# Designing a minibinder for a Sphingobacterium Knr4/Smi1-like domain-containing protein

Target sequence: MLLELLQNKWKREGIKTFIPVRNNELISFQKTNNIVLPPDLIKYFNVLNGTGSEYTDTLYEFYALNKVKTINEEFENWKGIPNYRELLNIISSPGELYVFANYQFNLYVYAIRLYTELKKENEVYVFCGGDYKIIGNTFSKFLEEYINDSDLIRI

Starting binder: MSMSEEEAEELVKEIVEERLGVEAEVEVKQKKPDRFVADVEAWYPDDPEIPNYAATVRLYPDGSLTAKVNLLDPDTGSVLSEFEVERR

The two are predicted to dock like this:
């Protein structure tokens, strides 16, 4: 039901097609990065897998699995605004934070903490340069807030 | 779209600079069948390295545009406020 609501939202916002991730790609992603994906995130990639390199009409881009990488990998050479290199110096364990979406071409960036083992909770963050907050403790909770256009998903 | 990305960037730059009294840098990020989507950074003259505004602009074939504009903190680059603009 949550993913049906998300799919309908994205269709209304101009996303035409969805190319789900195959299970072997999910296994490969977990092995390459030495992490375990939580079930709600696995299901999301299996059903929708982002917005197809397009920004929605509300200016969000959600990444396909093959573009998901750590904030270190995303921002080590970052030169834009806001200054995300500062974030790398202040956030704990940045190598655990995987970027899955942005708003307005990286004005805000969304990441989820992924661990080497299955956890009950995987914290979802929003960043604006060196400013950040935790939106929720699961990907599903973040999706609920996003679908409802909650102020909680922006700083 | 019959307009090139470079033409779109120049048009958006002209509109933003006129409307806000700023210097602007514009980059088309996406070309959709019915619009360009551009990223805009803008400064008042003599301002610091961080732009005063960051905006996302949609430019349509009829020359109209919409923009989501963010006023930025000059020290941190954080969003202080956000507003929308339309032009016909």
């Amino acid at each position: 039901m949550l993913l049906e609501l998300l799919q309908n939202k994205w269709k209304r916002e101009g996303i035409k097609t969805f190319i789900p991730v195959r299970n072997n790609e999910l296994i490969s992603f977990q092995k390459t990065n030495n992490i375990v994906l939580p079930p709600d995130l696995i299901k999301y990639f299996n059903v929708l897998n982002g917005t197809g390199s397009e920004y929605t009409d509300t200016l969000y881009e959600f990444y396909a699995l093959n573009k998901v990488k750590t904030i270190n990998e995303e921002f080590e050479n970052w030169k834009g605004i806001p200054n995300y290199r500062e974030l790398l110096n202040i956030i704990s364990s940045p190598g655990e934070l995987y970027v899955f979406a942005n708003y307005q071409f990286n004005l805000y960036v969304y990441a989820i903490r992924l661990y080497t083992e299955l956890k009950k909770e995987n914290e979802v963050y929003v960043f604006c340069g060196g400013d950040y907050k935790i939106i929720g403790n699961t990907f599903s909770k973040f999706l609920e807030e996003y679908i409802n256009d909650s102020d909680l998903i922006r700083i | 779209m019959s307009m090139s990305e470079e033409e779109a960037e120049e048009l958006v730059k002209e509109i933003v600079e006129e409307r806000l009294g700023v210097e602007a840098e514009v980059e088309v990020k996406q070309k959709k069948p019915d619009r360009f989507v551009a990223d805009v950074e803008a400064w008042y003259p003599d301002d610091p390295e961080i732009p005063n505004y960051a905006a996302t602009v949609r430019l349509y074939p009829d020359g109209s545009l919409t923009a989501k504009v963010n006023l930025l903190d000059p020290d941190t680059g954080s969003v202080l406020s956000e507003f929308e603009v339309e032009r016909r």

All structures and binding changes described here are computed predictions, not measurements.

## 1. Pro33→Leu and Pro51→Val

Compared with the reference, meaning the best design so far, do these binder loop replacements improve predicted binding?

Result: No, predicted binding declines. Pro33 has no steady target contact, while Pro51 rests against the target's Ile81. The mutant cannot be placed confidently on the target. Prolines restrict the backbone, so losing either may unsettle its loop.

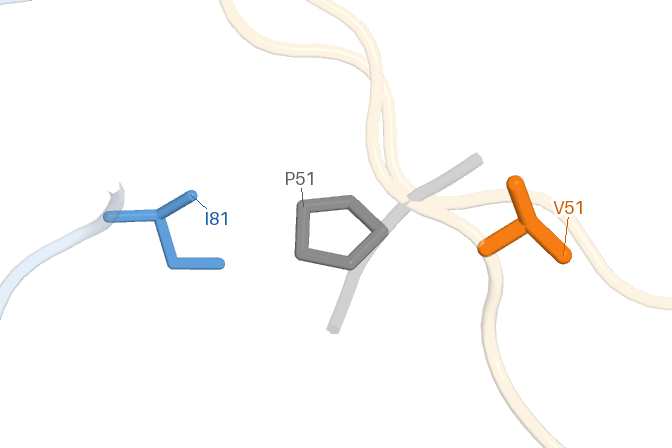
Pro51→Val beside Ile81, with the old side chain gray, the new one orange and target residues blue. The close-ups each come from a single predicted structure, whose polar contacts are dashed; the text goes by what most predictions agree on, which may be fewer bonds.

## 2. Pro51→Tyr and Asn70→Tyr

How do these two tyrosines affect complex formation?

Result: It is predicted to be strongly disfavoured. In the reference, Pro51 meets the target's Ile81, and Asn70, on strand 4, hydrogen-bonds to target Gln104 and lies against Leu107. No reliable binding arrangement emerges for the mutant. Either tyrosine could fit poorly, so the starting design stays.

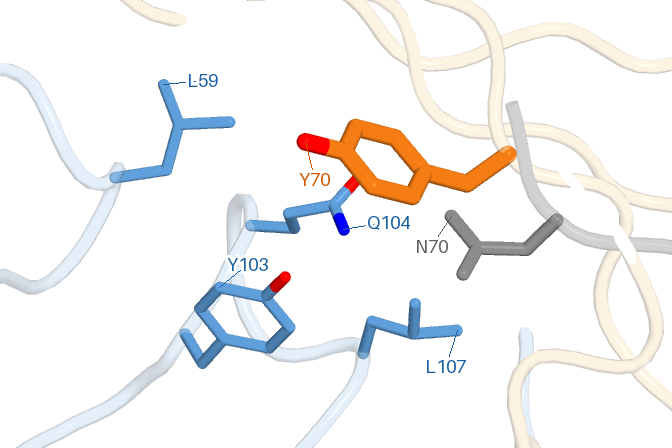
Asn70→Tyr laid onto the earlier pose, with target Leu59, Tyr103, Gln104 and Leu107.

## 3. Thr56→Ser

Is this replacement on the binder's strand 3 likely to harm binding?

Result: No, it is likely beneficial, and the mutant becomes the reference. Thr56 nestles among the target's Leu59, Gln104 and Phe105 and hydrogen-bonds to Gln104. Serine keeps that bond and the Leu59 contact. The hydroxyl appears to be the useful part, and dropping threonine's methyl may ease a tight fit.

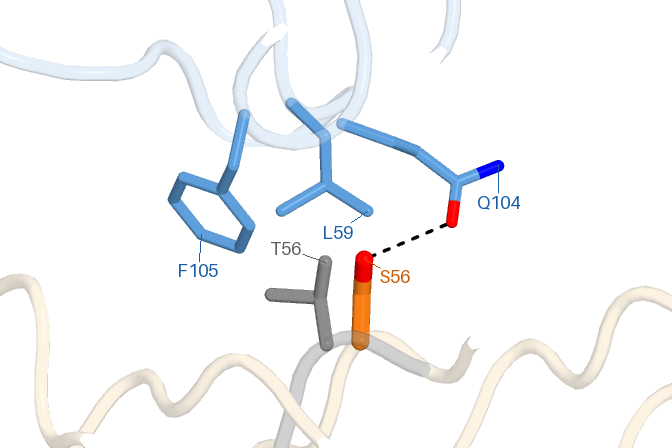
Thr56→Ser with target Leu59, Gln104 and Phe105.

## 4. Ser56→Leu and Asn70→Trp

With these replacements, is binding tightened or loosened?

Result: Greatly loosened, by the look of the prediction, so the reference stands. Both original residues hydrogen-bond to the target's Gln104, and the mutant's position on the target becomes uncertain. Leucine cannot make serine's bond, and two larger side chains may crowd the site, though their effects cannot be separated.

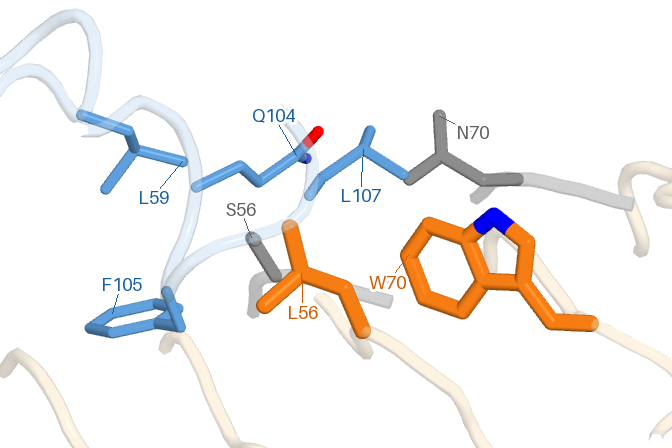
Ser56→Leu and Asn70→Trp with target Leu59, Gln104, Phe105 and Leu107.

## 5. Lys68→Phe

What does this strand 4 replacement do to affinity?

Result: It reduces predicted affinity and is dropped. Lysine and phenylalanine both lie against the target's Leu59 and Gln104, so the contacts do not explain the decline. A rigid ring may be harder to accommodate here.

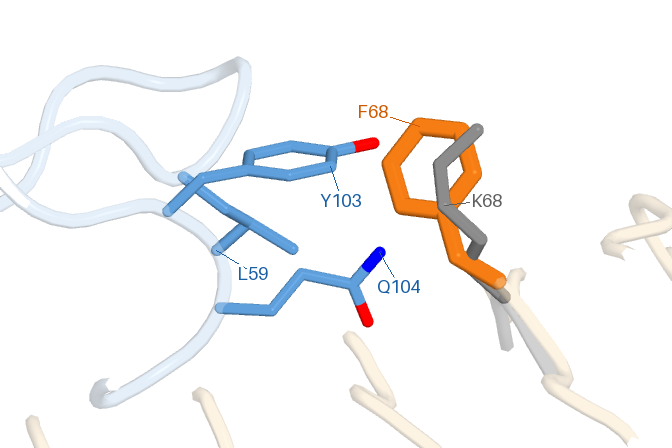
Lys68→Phe with target Leu59, Tyr103 and Gln104.

## 6. Val37→Leu and Asp39→Ser

Do these strand 2 replacements improve on the reference?

Result: Yes, predicted binding improves, and both carry forward. Val37 and Asp39 each rest on the target's Phe105. Ser39 keeps that contact, whereas Leu37 only grazes Phe105 and Tyr55, and some packing elsewhere is lost. Removing a negative charge beside an aromatic ring may help, but neither replacement is tested alone.

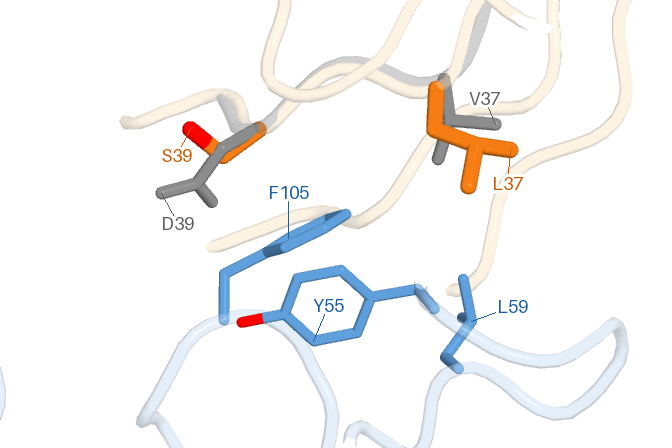
Val37→Leu and Asp39→Ser with target Tyr55, Leu59 and Phe105.

## 7. Leu37→Val and Ala38→Leu

What happens to complex formation with this strand 2 pair?

Result: It is predicted to be disfavoured, so neither is kept. Both positions touch the target only lightly before and after, each brushing Phe105. The binder's Ser56 loses its packing against target Gln104 and Phe105, which may outweigh gains elsewhere, such as binder Glu41 meeting target Ile81.

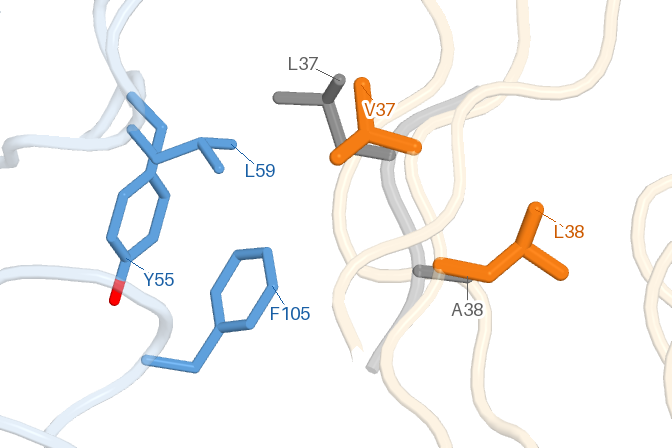
Leu37→Val and Ala38→Leu with target Tyr55, Leu59 and Phe105.

## 8. Arg35→Glu and Ser39→Asp

Are these acidic replacements on strand 2 likely to harm binding?

Result: Yes, they are likely very harmful, and the reference stands. Arg35's salt bridge to the target's Asp57 disappears, while Asp39, like serine, rests on target Phe105. The binder shifts, and its Lys32 loses a salt bridge to target Glu54 and a hydrogen bond to the Tyr55 backbone. Charge reversal beside this acidic loop is a plausible cause, though Asp39 may contribute.

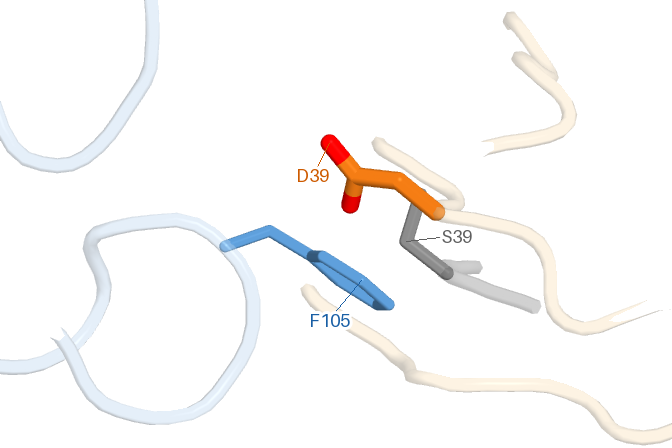
Ser39→Asp beside target Phe105.

## 9. Lys29→Phe and Glu82→Trp

Do these aromatic replacements on strands 1 and 5 tighten or loosen binding?

Result: They loosen it in the model and are discarded. Lys29 lies against the target's Phe105, and Glu82 skims Tyr103 and Gln104. Neither new ring finds a steady partner. The binder's Ser56 also loses its hydrogen bond to target Gln104, suggesting a disturbed central fit.

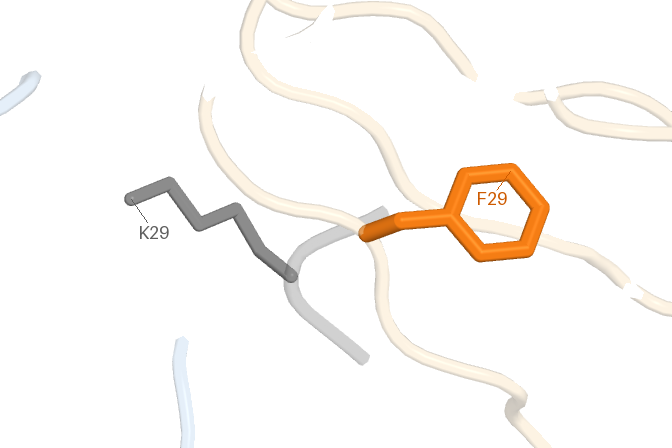
Lys29→Phe, with the old binder laid onto the new pose and no target residue close enough to draw.

## 10. Ala38→Ser and Lys68→Val

What does this pair do to affinity?

Result: It leaves predicted affinity about the same, so the reference stays. Position 38 brushes the target's Phe105 either way, while position 68 trades contact with target Gln104 for Leu59. Lysine's charge therefore seems dispensable here, and valine may fit more easily than phenylalanine.

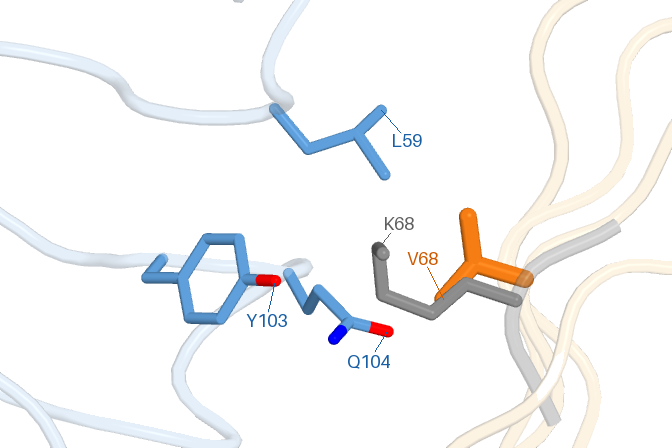
Lys68→Val with target Leu59, Tyr103 and Gln104.

## 11. Lys29→Gly and Glu41→Asp

Does shortening these side chains on strands 1 and 2 improve binding?

Result: No, predicted binding declines, and neither is kept. Glycine retains only a trace of Lys29's contact with the target's Phe105, and aspartate loses Glu41's light touch on target Ile81. Reach may matter at either position, and glycine can also destabilize a strand.

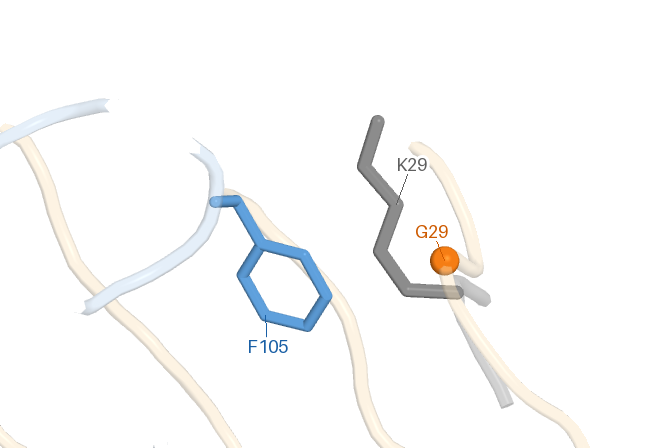
Lys29→Gly beside target Phe105.

## 12. Pro51→Met and Ser78→Asn

How does complex formation fare with these replacements?

Result: It is predicted to be strongly disfavoured, leaving the reference in place. Besides Pro51's contact with the target's Ile81, the pair puts at risk Ser78, on strand 5, which hydrogen-bonds to target Asp131 and the Cys128 backbone. The mutant has no dependable docking position. Asparagine may be too long for those bonds, but losing proline could also be responsible.

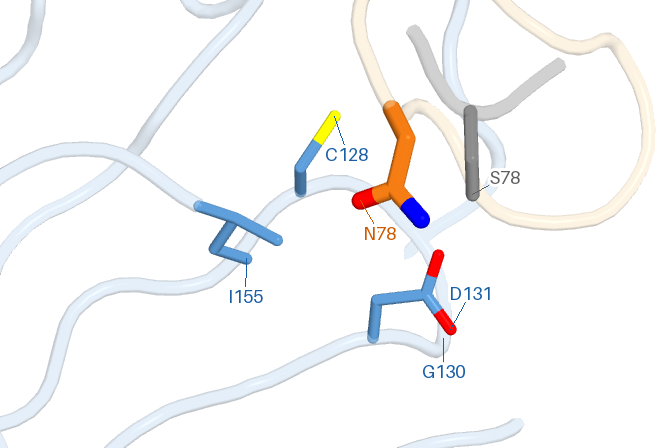
Ser78→Asn laid onto the earlier pose, with target Cys128, Gly130, Asp131 and Ile155.

## 13. Glu25→Lys

Is this charge reversal on strand 1 likely to harm binding?

Result: No, it is likely neutral and is not adopted. Neither side chain steadily contacts the target, which probably explains why the charge matters so little.

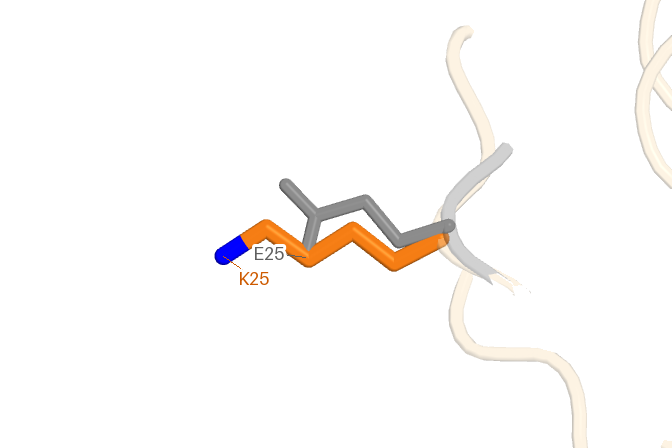
Glu25→Lys, with no target residue close enough to draw.

## 14. Gln30→Thr and Lys32→Gly

With these strand 1 replacements, is binding tightened or loosened?

Result: Much loosened, according to the prediction, so both are dropped. Gln30 hydrogen-bonds to the backbone of the target's Ser53 and Tyr55. Lys32 also bonds to that Tyr55 backbone and forms a salt bridge with target Glu54. Thr30 merely grazes Tyr55, and Gly32 has no steady contact. Gripping this loop seems to require long polar side chains.

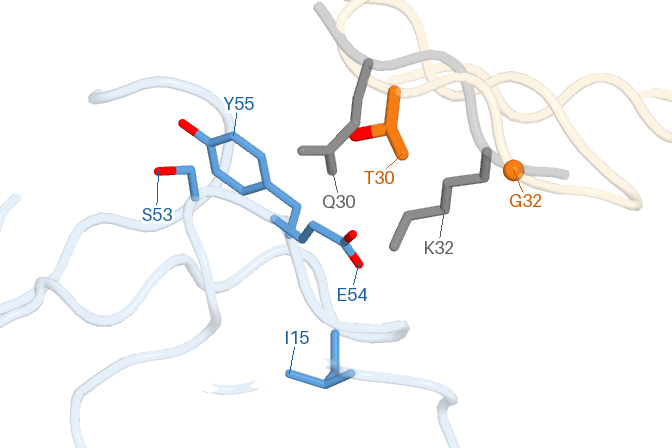
Gln30→Thr and Lys32→Gly with target Ile15, Ser53, Glu54 and Tyr55.

## 15. Asn70→Phe

What does this strand 4 replacement do to affinity?

Result: It raises predicted affinity, and the mutant becomes the reference. Phenylalanine gives up asparagine's hydrogen bond to the target's Gln104 and instead presses against both Gln104 and Leu107. Covering nonpolar surface apparently outweighs that bond. Tyrosine and tryptophan here each came with another replacement, so their poor showing may reflect those partners or their own extra bulk and polarity.

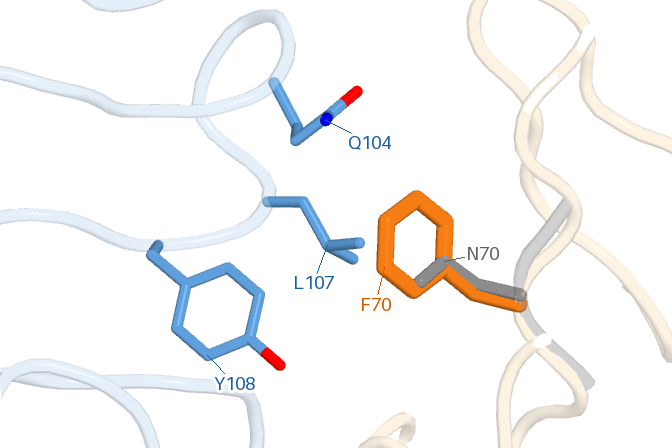
Asn70→Phe with target Gln104, Leu107 and Tyr108.

## 16. Glu41→Leu and Asp47→Ser

Does this pair improve binding over the reference?

Result: Yes, predicted binding improves, and both are kept. On strand 2, Leu41 settles against the target's Ile81, which glutamate only brushed. Loop position 47 has no steady contact either way. Matching leucine to isoleucine is the likelier explanation, although removing either negative charge could help near this target's acidic residues.

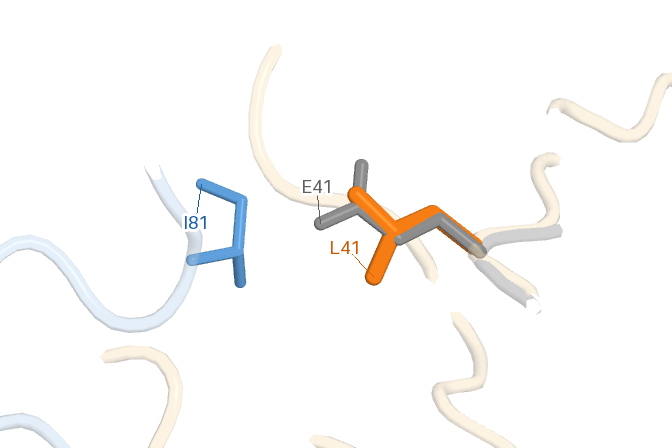
Glu41→Leu beside target Ile81.

## What this target wants from a binder

The best design carries Val37→Leu, Asp39→Ser, Glu41→Leu, Asp47→Ser, Thr56→Ser and Asn70→Phe. It is predicted to bind far better than the starting design, with a confidently modelled interface.

Final binder: MSMSEEEAEELVKEIVEERLGVEAEVEVKQKKPDRFLASVLAWYPDSPEIPNYAASVRLYPDGSLTAKVFLLDPDTGSVLSEFEVERR

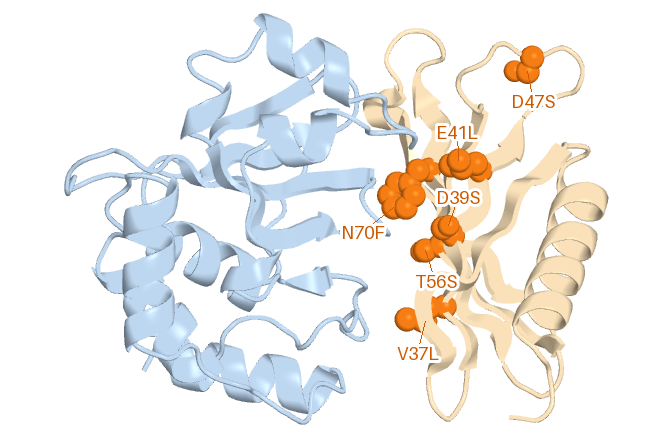
The final complex, with the target pale blue, the binder pale orange and side chains that differ from the start as orange spheres.

Along the target's acidic loop, the predictions favor long polar and positive side chains. Binder Gln30 and Lys32 hydrogen-bond to the target's Tyr55 backbone, Lys32 and Arg35 pair with target Glu54 and Asp57, and binder Arg58 bonds to the Asp57 backbone.

At the centre, they favor small hydroxyl side chains at binder positions 39 and 56. Both serines, along with binder Lys29, rest on the target's Phe105, and Ser56 bonds to target Gln104. At the other edge, binder Ser78 bonds to target Asp131 and the Cys128 and Gly130 backbone.

Nonpolar side chains are favored where the target offers matching surface: binder Phe70 and Val79 against target Leu107, Leu41 and Pro51 against target Ile81, and Leu37 against target Leu59.

The predictions argue against phenylalanine at binder position 68. With less certainty, because these changes come in pairs, they also discourage replacing Pro51 or Lys29, enlarging Ser56 or Ser78, shortening Gln30 or Lys32, and placing a negative charge at position 35.